User: How does a binder grip a helical surface where greasy methionines lie among polar and charged side chains? The target is a bacterial carboxymuconolactone decarboxylase family protein, and the binder is a 64-residue minibinder.

Target sequence: MSLDAVKLGKDILAALSGSLTEKWPDVKDYGEAEAKKLAQTLVMIATLKATGKINKEQAELHLEMQKNATRMVLMTIEGLGVLSAEAAINSALSAVKDNVNTEIGFTLL

Starting binder: MKKKVIKKNLKVLQKFLKQLEKGIKKLEKGPDSDPDTRTIVKIYSKQADQARKYIKKYEKKLKK

Co-folded model of the target and the binder:
């Protein structure tokens, strides 16, 4: 089965909201948009890797760029900060890592 | 927001912007008429534009 961007986005969002519980009312709209972008990036990486268009290093780079873009958005939220944003993103991605790594065929997350 | 936090955020944004610019240059030198490569360049370019906007915003806050 291929990755489903909508389901992946919902799973990432649920984990992100759990990581940001105290700040969630302030970040909900940003969190929803960023979870969708993370999911779309993972689906793009899977497609490009499966069709031989990128290698493992390029896949890791594309993921890192989207993680940094999401951190850029989240760190602007009062009281969250750079480190808390990074931890929340990594925690959210950990919730989908087995599904993503299995489908892609290597350890991306 | 305290100036120490603003300076940290600015440093993170400046590093990310450099990373984006390097990534764009590398992609433009590669096998480069490919539609997938152009899509990735567009994504990185939008992220870089956003980083530049946040950098300007934080630089203004440091002047206060």
């Amino acid at each position: 089965m291929s990755l489903d961007a909508v389901k992946l986005g919902k799973d990432i969002l649920a984990a992100l909201s759990g990581s940001l519980t105290e700040k969630w009312p302030d970040v909900k709209d940003y969190g929803e948009a960023e979870a969708k972008k993370l999911a779309q990036t993972l689906v793009m990486i899977a497609t490009l890797k499966a069709t031989g268009k990128i290698n493992k290093e390029q896949a890791e780079l594309h993921l890192e760029m989207q993680k940094n873009a999401t951190r850029m958005v989240l760190m602007t939220i009062e009281g969250l900060g750079v480190l808390s944003a990074e931890a929340a993103i990594n925690s959210a991605l950990s919730a989908v890592k087995d599904n993503v790594n299995t489908e892609i065929g290597f350890t991306l997350l | 927001m305290k100036k120490k936090v603003i300076k940290k955020n600015l440093k993170v944004l400046q590093k990310f912007l450099k990373q984006l610019e390097k990534g764009i240059k590398k992609l433009e030198k590669g096998p480069d008429s490919d539609p997938d490569t152009r899509t990735i360049v567009k994504i990185y370019s939008k992220q870089a534009d956003q980083a530049r906007k946040y950098i300007k915003k934080y630089e203004k806050k440091l002047k206060k």

Advisor: It has to cover the methionines while leaving nearby polar groups with partners or water. The binder's first helix lies along target M65, M72 and M75, and its second runs from target L48 and K53 past H62 to T76. All structures and binding effects here come from computation, not measurement. Each round's replacements are compared with the incumbent, the best design so far.

User: Do F16W, Q19L, I40V and Y58F give better predicted affinity than the starting design has?

Advisor: No, far poorer, with no reliable pose. Binder F16 originally rests against target M65, N68, A69 and M72, and Q19 hydrogen-bonds to target N68. Tryptophan may crowd that space, and leucine cannot make the bond, but neither change is tested alone.

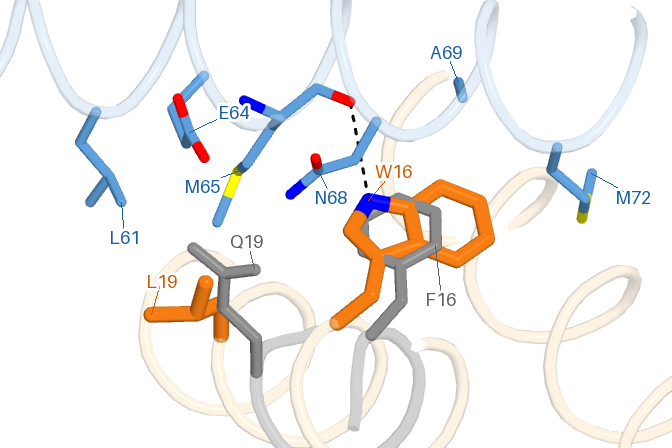
F16W and Q19L near target M65, N68 and M72, with old side chains gray, new ones orange and target residues blue. The close-ups each come from a single predicted structure, whose polar contacts are dashed; the text follows the consensus of the predictions, so the two can differ.

User: Tell me whether the I40T, Q47M, Q50V and A51W variant gains or loses affinity.

Advisor: It is predicted to lose a great deal, and its placement is uncertain. Methionine cannot keep binder Q47's hydrogen bond to target Q66, and threonine brings a hydroxyl where I40 meets target M44 and H62. Either might cost binding.

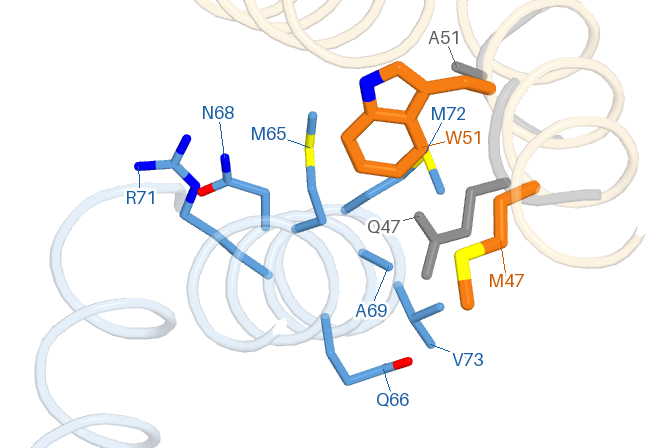
Q47M and A51W, laid onto the earlier pose, near target Q66, A69 and M72.

User: Is I40A with Y44W, Q47S and Y58L an upgrade?

Advisor: No, a large predicted downgrade. Binder W44 hydrogen-bonds to target Q66, but the tyrosine's bond to target H62 disappears, as does Q47's to Q66. The smaller A40 no longer reaches H62. The binder shifts, and its F16 leaves target M65, N68 and A69, suggesting that these second-helix residues help position the first helix.

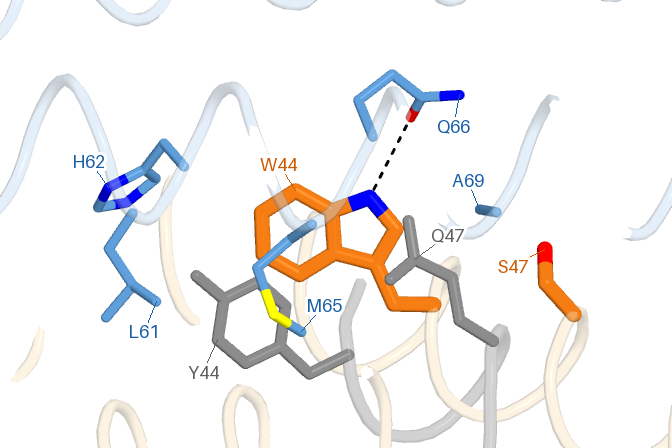
Y44W and Q47S beside target H62, M65 and Q66.

User: Can I order V12F, K29A and Y58F without worrying about losing binding?

Advisor: Yes, binding is predicted to improve, and this becomes the incumbent. Where binder V12 touches target M75 and V82, F12 spreads across target N68, R71, M72 and M75. Binder F58 also settles against M75, while position 29 stays off the target. Aromatic rings suit methionine's polarizable sulfur, which may explain the gain, though the replacements share the credit.

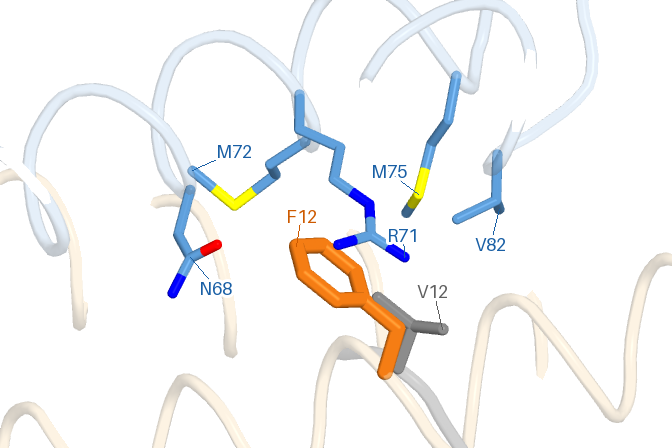
V12F among target N68, R71, M72 and M75.

User: Do N9Y, Q19Y and Y54M make the binder stickier?

Advisor: No, much less sticky in the prediction. Binder Y9 adds a hydrogen bond to the target M75 backbone. However, Y19 gives up the bonds that the incumbent's Q19 makes to target E64 and N68, and binder M54 loses contact with target T76. Those losses plausibly outweigh the addition.

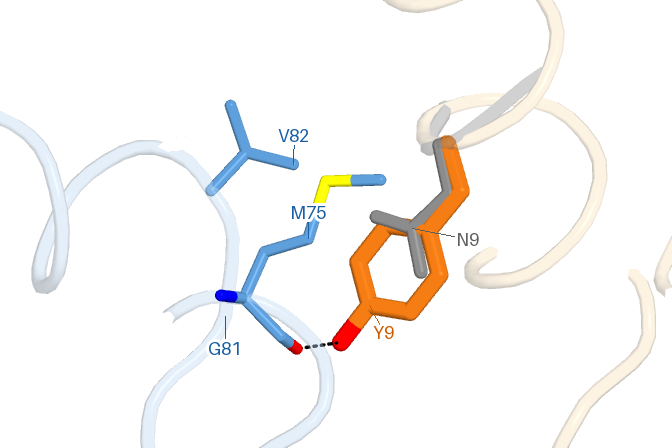
N9Y near target M75, G81 and V82.

User: Do N9K, K15D and Y54F give better affinity than the incumbent has?

Advisor: No, predicted affinity is about equal, so the incumbent stays. Binder N9 simply touches target M75, whereas K9 hydrogen-bonds to the backbone of target M75 and L80, without a net gain here. Binder position 15 makes no lasting contact. Binder F54 keeps the tyrosine's contacts with target M72 and T76, so the hydroxyl looks dispensable.

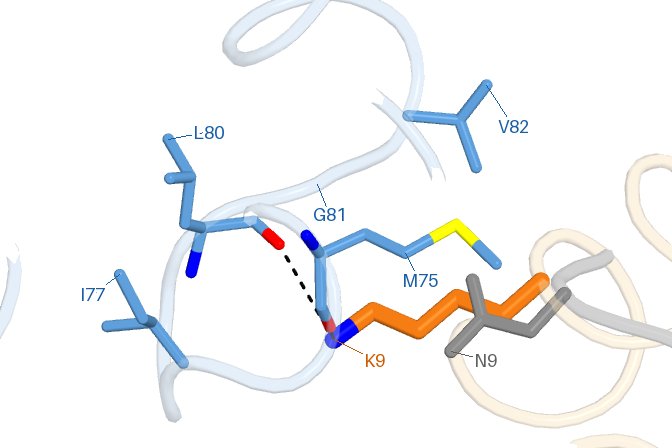
N9K beside target M75, L80 and V82.

User: Tell me whether L20V, Q50L and A51W gain or lose affinity.

Advisor: They lose heavily in the model, leaving no trustworthy pose. In the incumbent, binder L20 touches target M65, while Q50 and, faintly, A51 meet target M72. Both variants with A51W lack a clear pose, hinting that tryptophan is too bulky there, although both also change position 50.

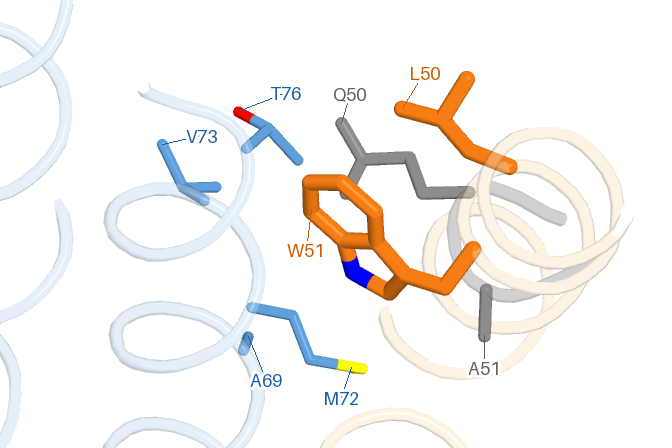
A51W and Q50L near target A69, M72 and T76.

User: Is the combination of N9D, F12Q, L13M and I40F an upgrade?

Advisor: No, a predicted downgrade. Binder D9 and M13 keep their predecessors' partners, but Q12 loses the ring's contacts with target N68, R71 and M72, and F40 loses target H62. The pose shifts, drawing binder F16 off target M65 and A69. Poorer coverage of this stretch is a likely cause.

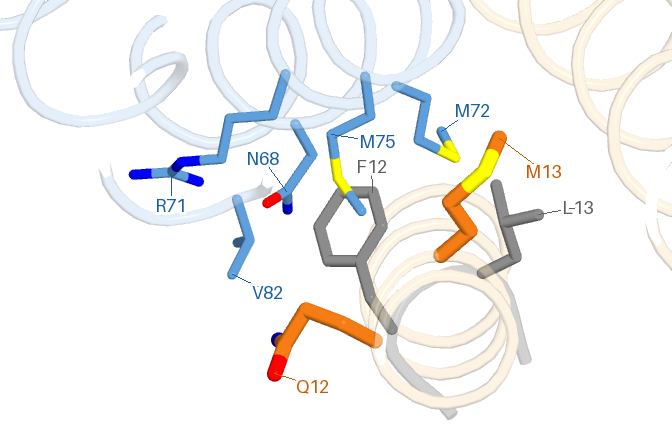
F12Q and L13M near target R71, M72 and M75.

User: Can I order N9K, L20A and V41I without losing binding?

Advisor: Yes, binding is expected to hold steady, and the incumbent stays. Binder K9 again bonds to the backbone of target M75 and L80. Binder A20 only grazes target M65, which the leucine lies against, and binder position 41 stays clear of the target. The leucine's contact may be minor, or the lysine may compensate.

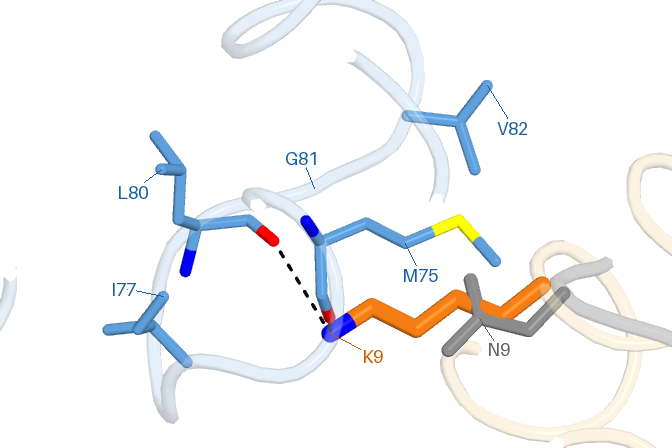
N9K near the target's M75, I77 and L80.

User: Do F12Y, L13K, Q19F and I40Q make it stickier?

Advisor: No, it is modelled as far less sticky. Binder K13 and Q40 find hydrogen bonds to target T76 and T41, respectively. But K13 leaves target M72, Y12 leaves N68, R71 and M72, and F19 cannot bond to target E64 or N68. The binder shifts. A charge probably sits poorly among these methionines, though other changes accompany it.

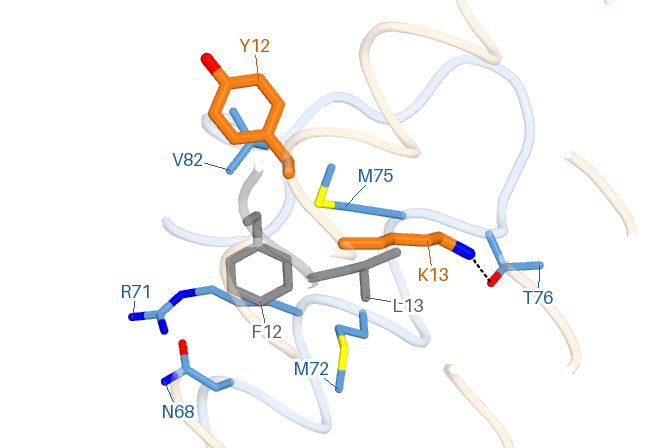
F12Y and L13K around target M72, M75 and T76.

User: Do N9K, L13F, K42S and Q50D give better affinity than the incumbent has?

Advisor: Yes, better predicted affinity, making this the new incumbent. Binder K9 bonds to the target M75 and L80 backbone, and F13 takes over the leucine's place against target M72 and M75. Binder D50 largely withdraws from M72 as A51 comes into contact with it, and S42 is away from the interface. Since N9K also appears in the level rounds, the broader ring at 13 is a plausible contributor, but it is not isolated.

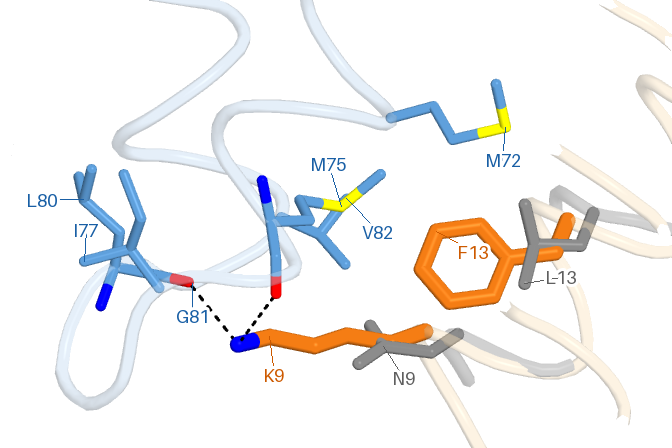
N9K and L13F beside target M72, M75 and L80.

User: Tell me whether K8M, F16L and L20Q gain or lose affinity.

Advisor: They bring a large predicted loss. Binder position 8 still only brushes target V82, and Q20 adds hydrogen bonds to target N68 and the M65 backbone. Yet binder L16 loses the ring's contacts with target M65 and A69, while F12 slips off target N68 and M72. The ring at 16 may help seat its neighbors.

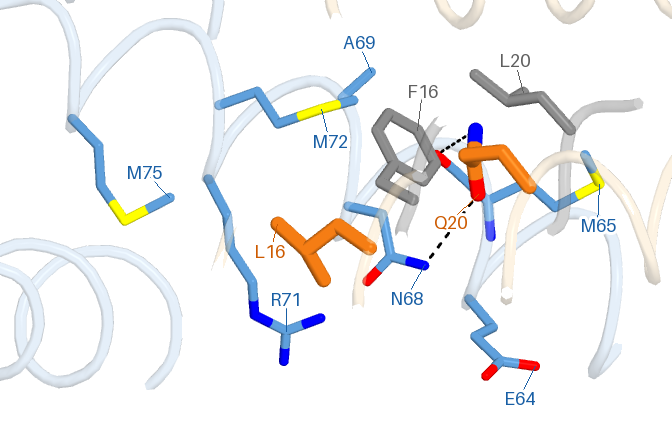
F16L and L20Q near target M65, N68 and A69.

User: Is F12L with F13W and D36W an upgrade?

Advisor: No, the model makes it a steep downgrade. Binder W36 touches more of the target, including I54, Q58 and H62, but sacrifices the aspartate's salt bridge to target K53. Binder L12 loses target N68 and R71, and W13 trades target M75 for V73 and T76. Binder Q19's hydrogen bonds vanish too. Extra bulk apparently cannot make up for the lost pairings.

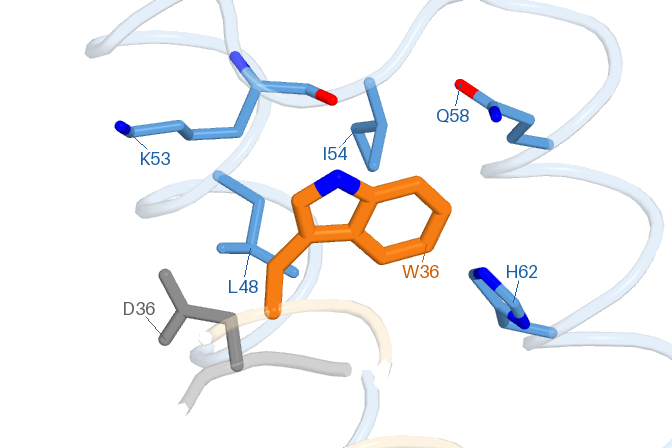
D36W beside target L48, K53, I54, Q58 and H62.

User: Can I order F13L, L20M, I40Q and K61M without worrying about binding?

Advisor: No, predicted binding drops sharply. Binder L13 and Q40 keep the same partners, M20 reaches further to target N68 and M72, and M61 loses only a faint touch on target E78. These contacts alone don't explain the drop. The pose shifts, though, and binder F12 leaves target N68, R71 and M72, perhaps reflecting the smaller residue at 13 or the polar one at 40.

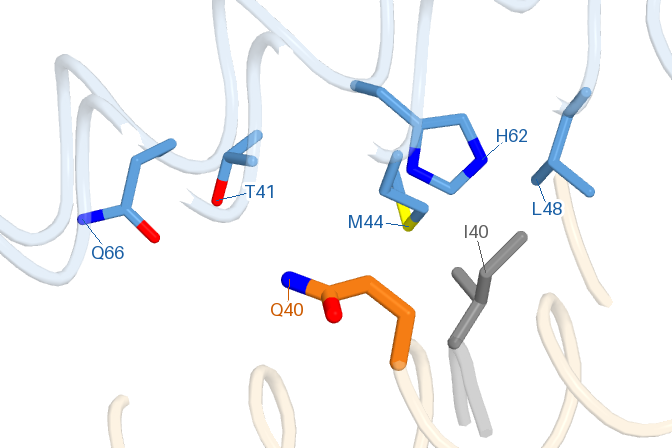
I40Q near target T41, M44 and H62.

User: Do K8F, K9E, F12M and I40S make the binder stickier?

Advisor: No, much less sticky by prediction, with no dependable pose. Glutamate cannot donate the hydrogen bonds that binder K9 offers the target backbone, M12 removes the ring over target M72 and M75, and S40 offers little nonpolar surface to target M44. Any of these could contribute.

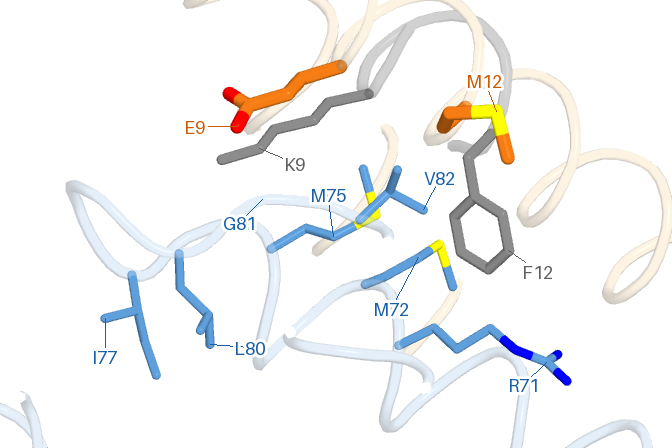
F12M and K9E near target M72, M75 and L80.

User: Do K8S, F16M, L20I and D50E give better affinity than the incumbent has?

Advisor: No, far poorer computed affinity. Binder positions 8 and 50 remain peripheral, and I20 still meets target M65. Binder M16, like L16 earlier, loses target M65 and A69, and F12 again leaves target N68 and M72. The repetition suggests that greasiness alone cannot substitute for phenylalanine's flat shape.

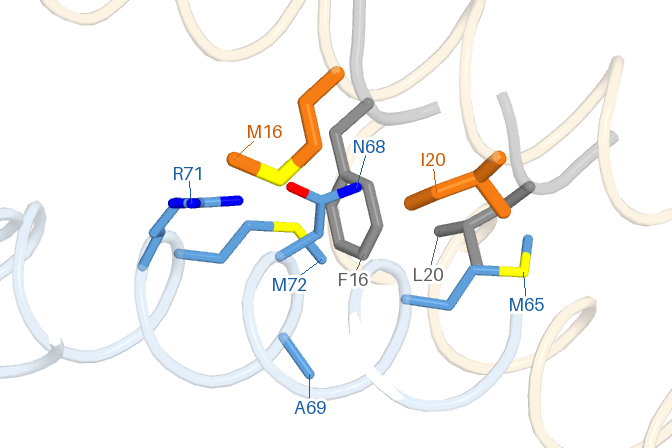
F16M and L20I near target M65, A69 and M72.

User: Which design comes out best, and what does this target want?

Advisor: The best carries V12F, K29A and Y58F together with N9K, L13F, K42S and Q50D. It is predicted to bind better than the starting design, with a confidently modelled interface.

Final binder: MKKKVIKKKLKFFQKFLKQLEKGIKKLEAGPDSDPDTRTIVSIYSKQADDARKYIKKFEKKLKK

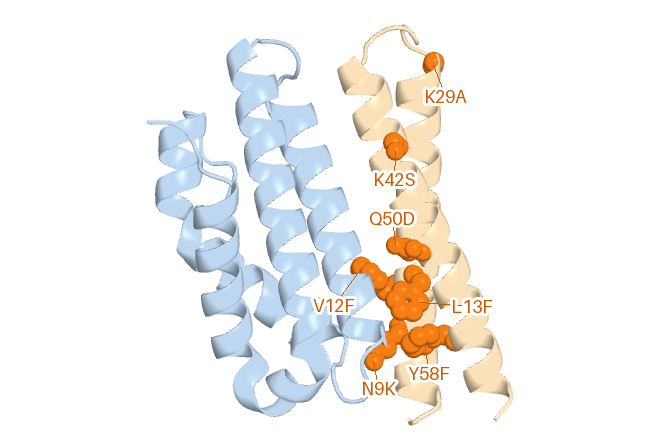
The whole final complex, with the target pale blue, the binder pale orange and side chains that differ from the start as orange spheres.

The predictions favor phenylalanines at binder positions 12, 13 and 16, covering target M65, M72 and M75. Polar partners surround them: binder K9 for the target M75 and L80 backbone, and Q19 for target E64 and N68.

On the second helix, they favor keeping D36 against target K53, Y44 bonded to target H62, Q47 bonded to target Q66, and an aromatic ring at 54 over target M72 and T76. Binder I40, against target M44 and H62, is also worth keeping, since every variant that replaces it fares worse.

Because replacements come in groups, each preference is an inference. The predictions argue against tryptophan at 16 or 51, non-aromatic side chains at 12 or 16, a charge at 13, and new contacts that come at the cost of unseating the phenylalanines.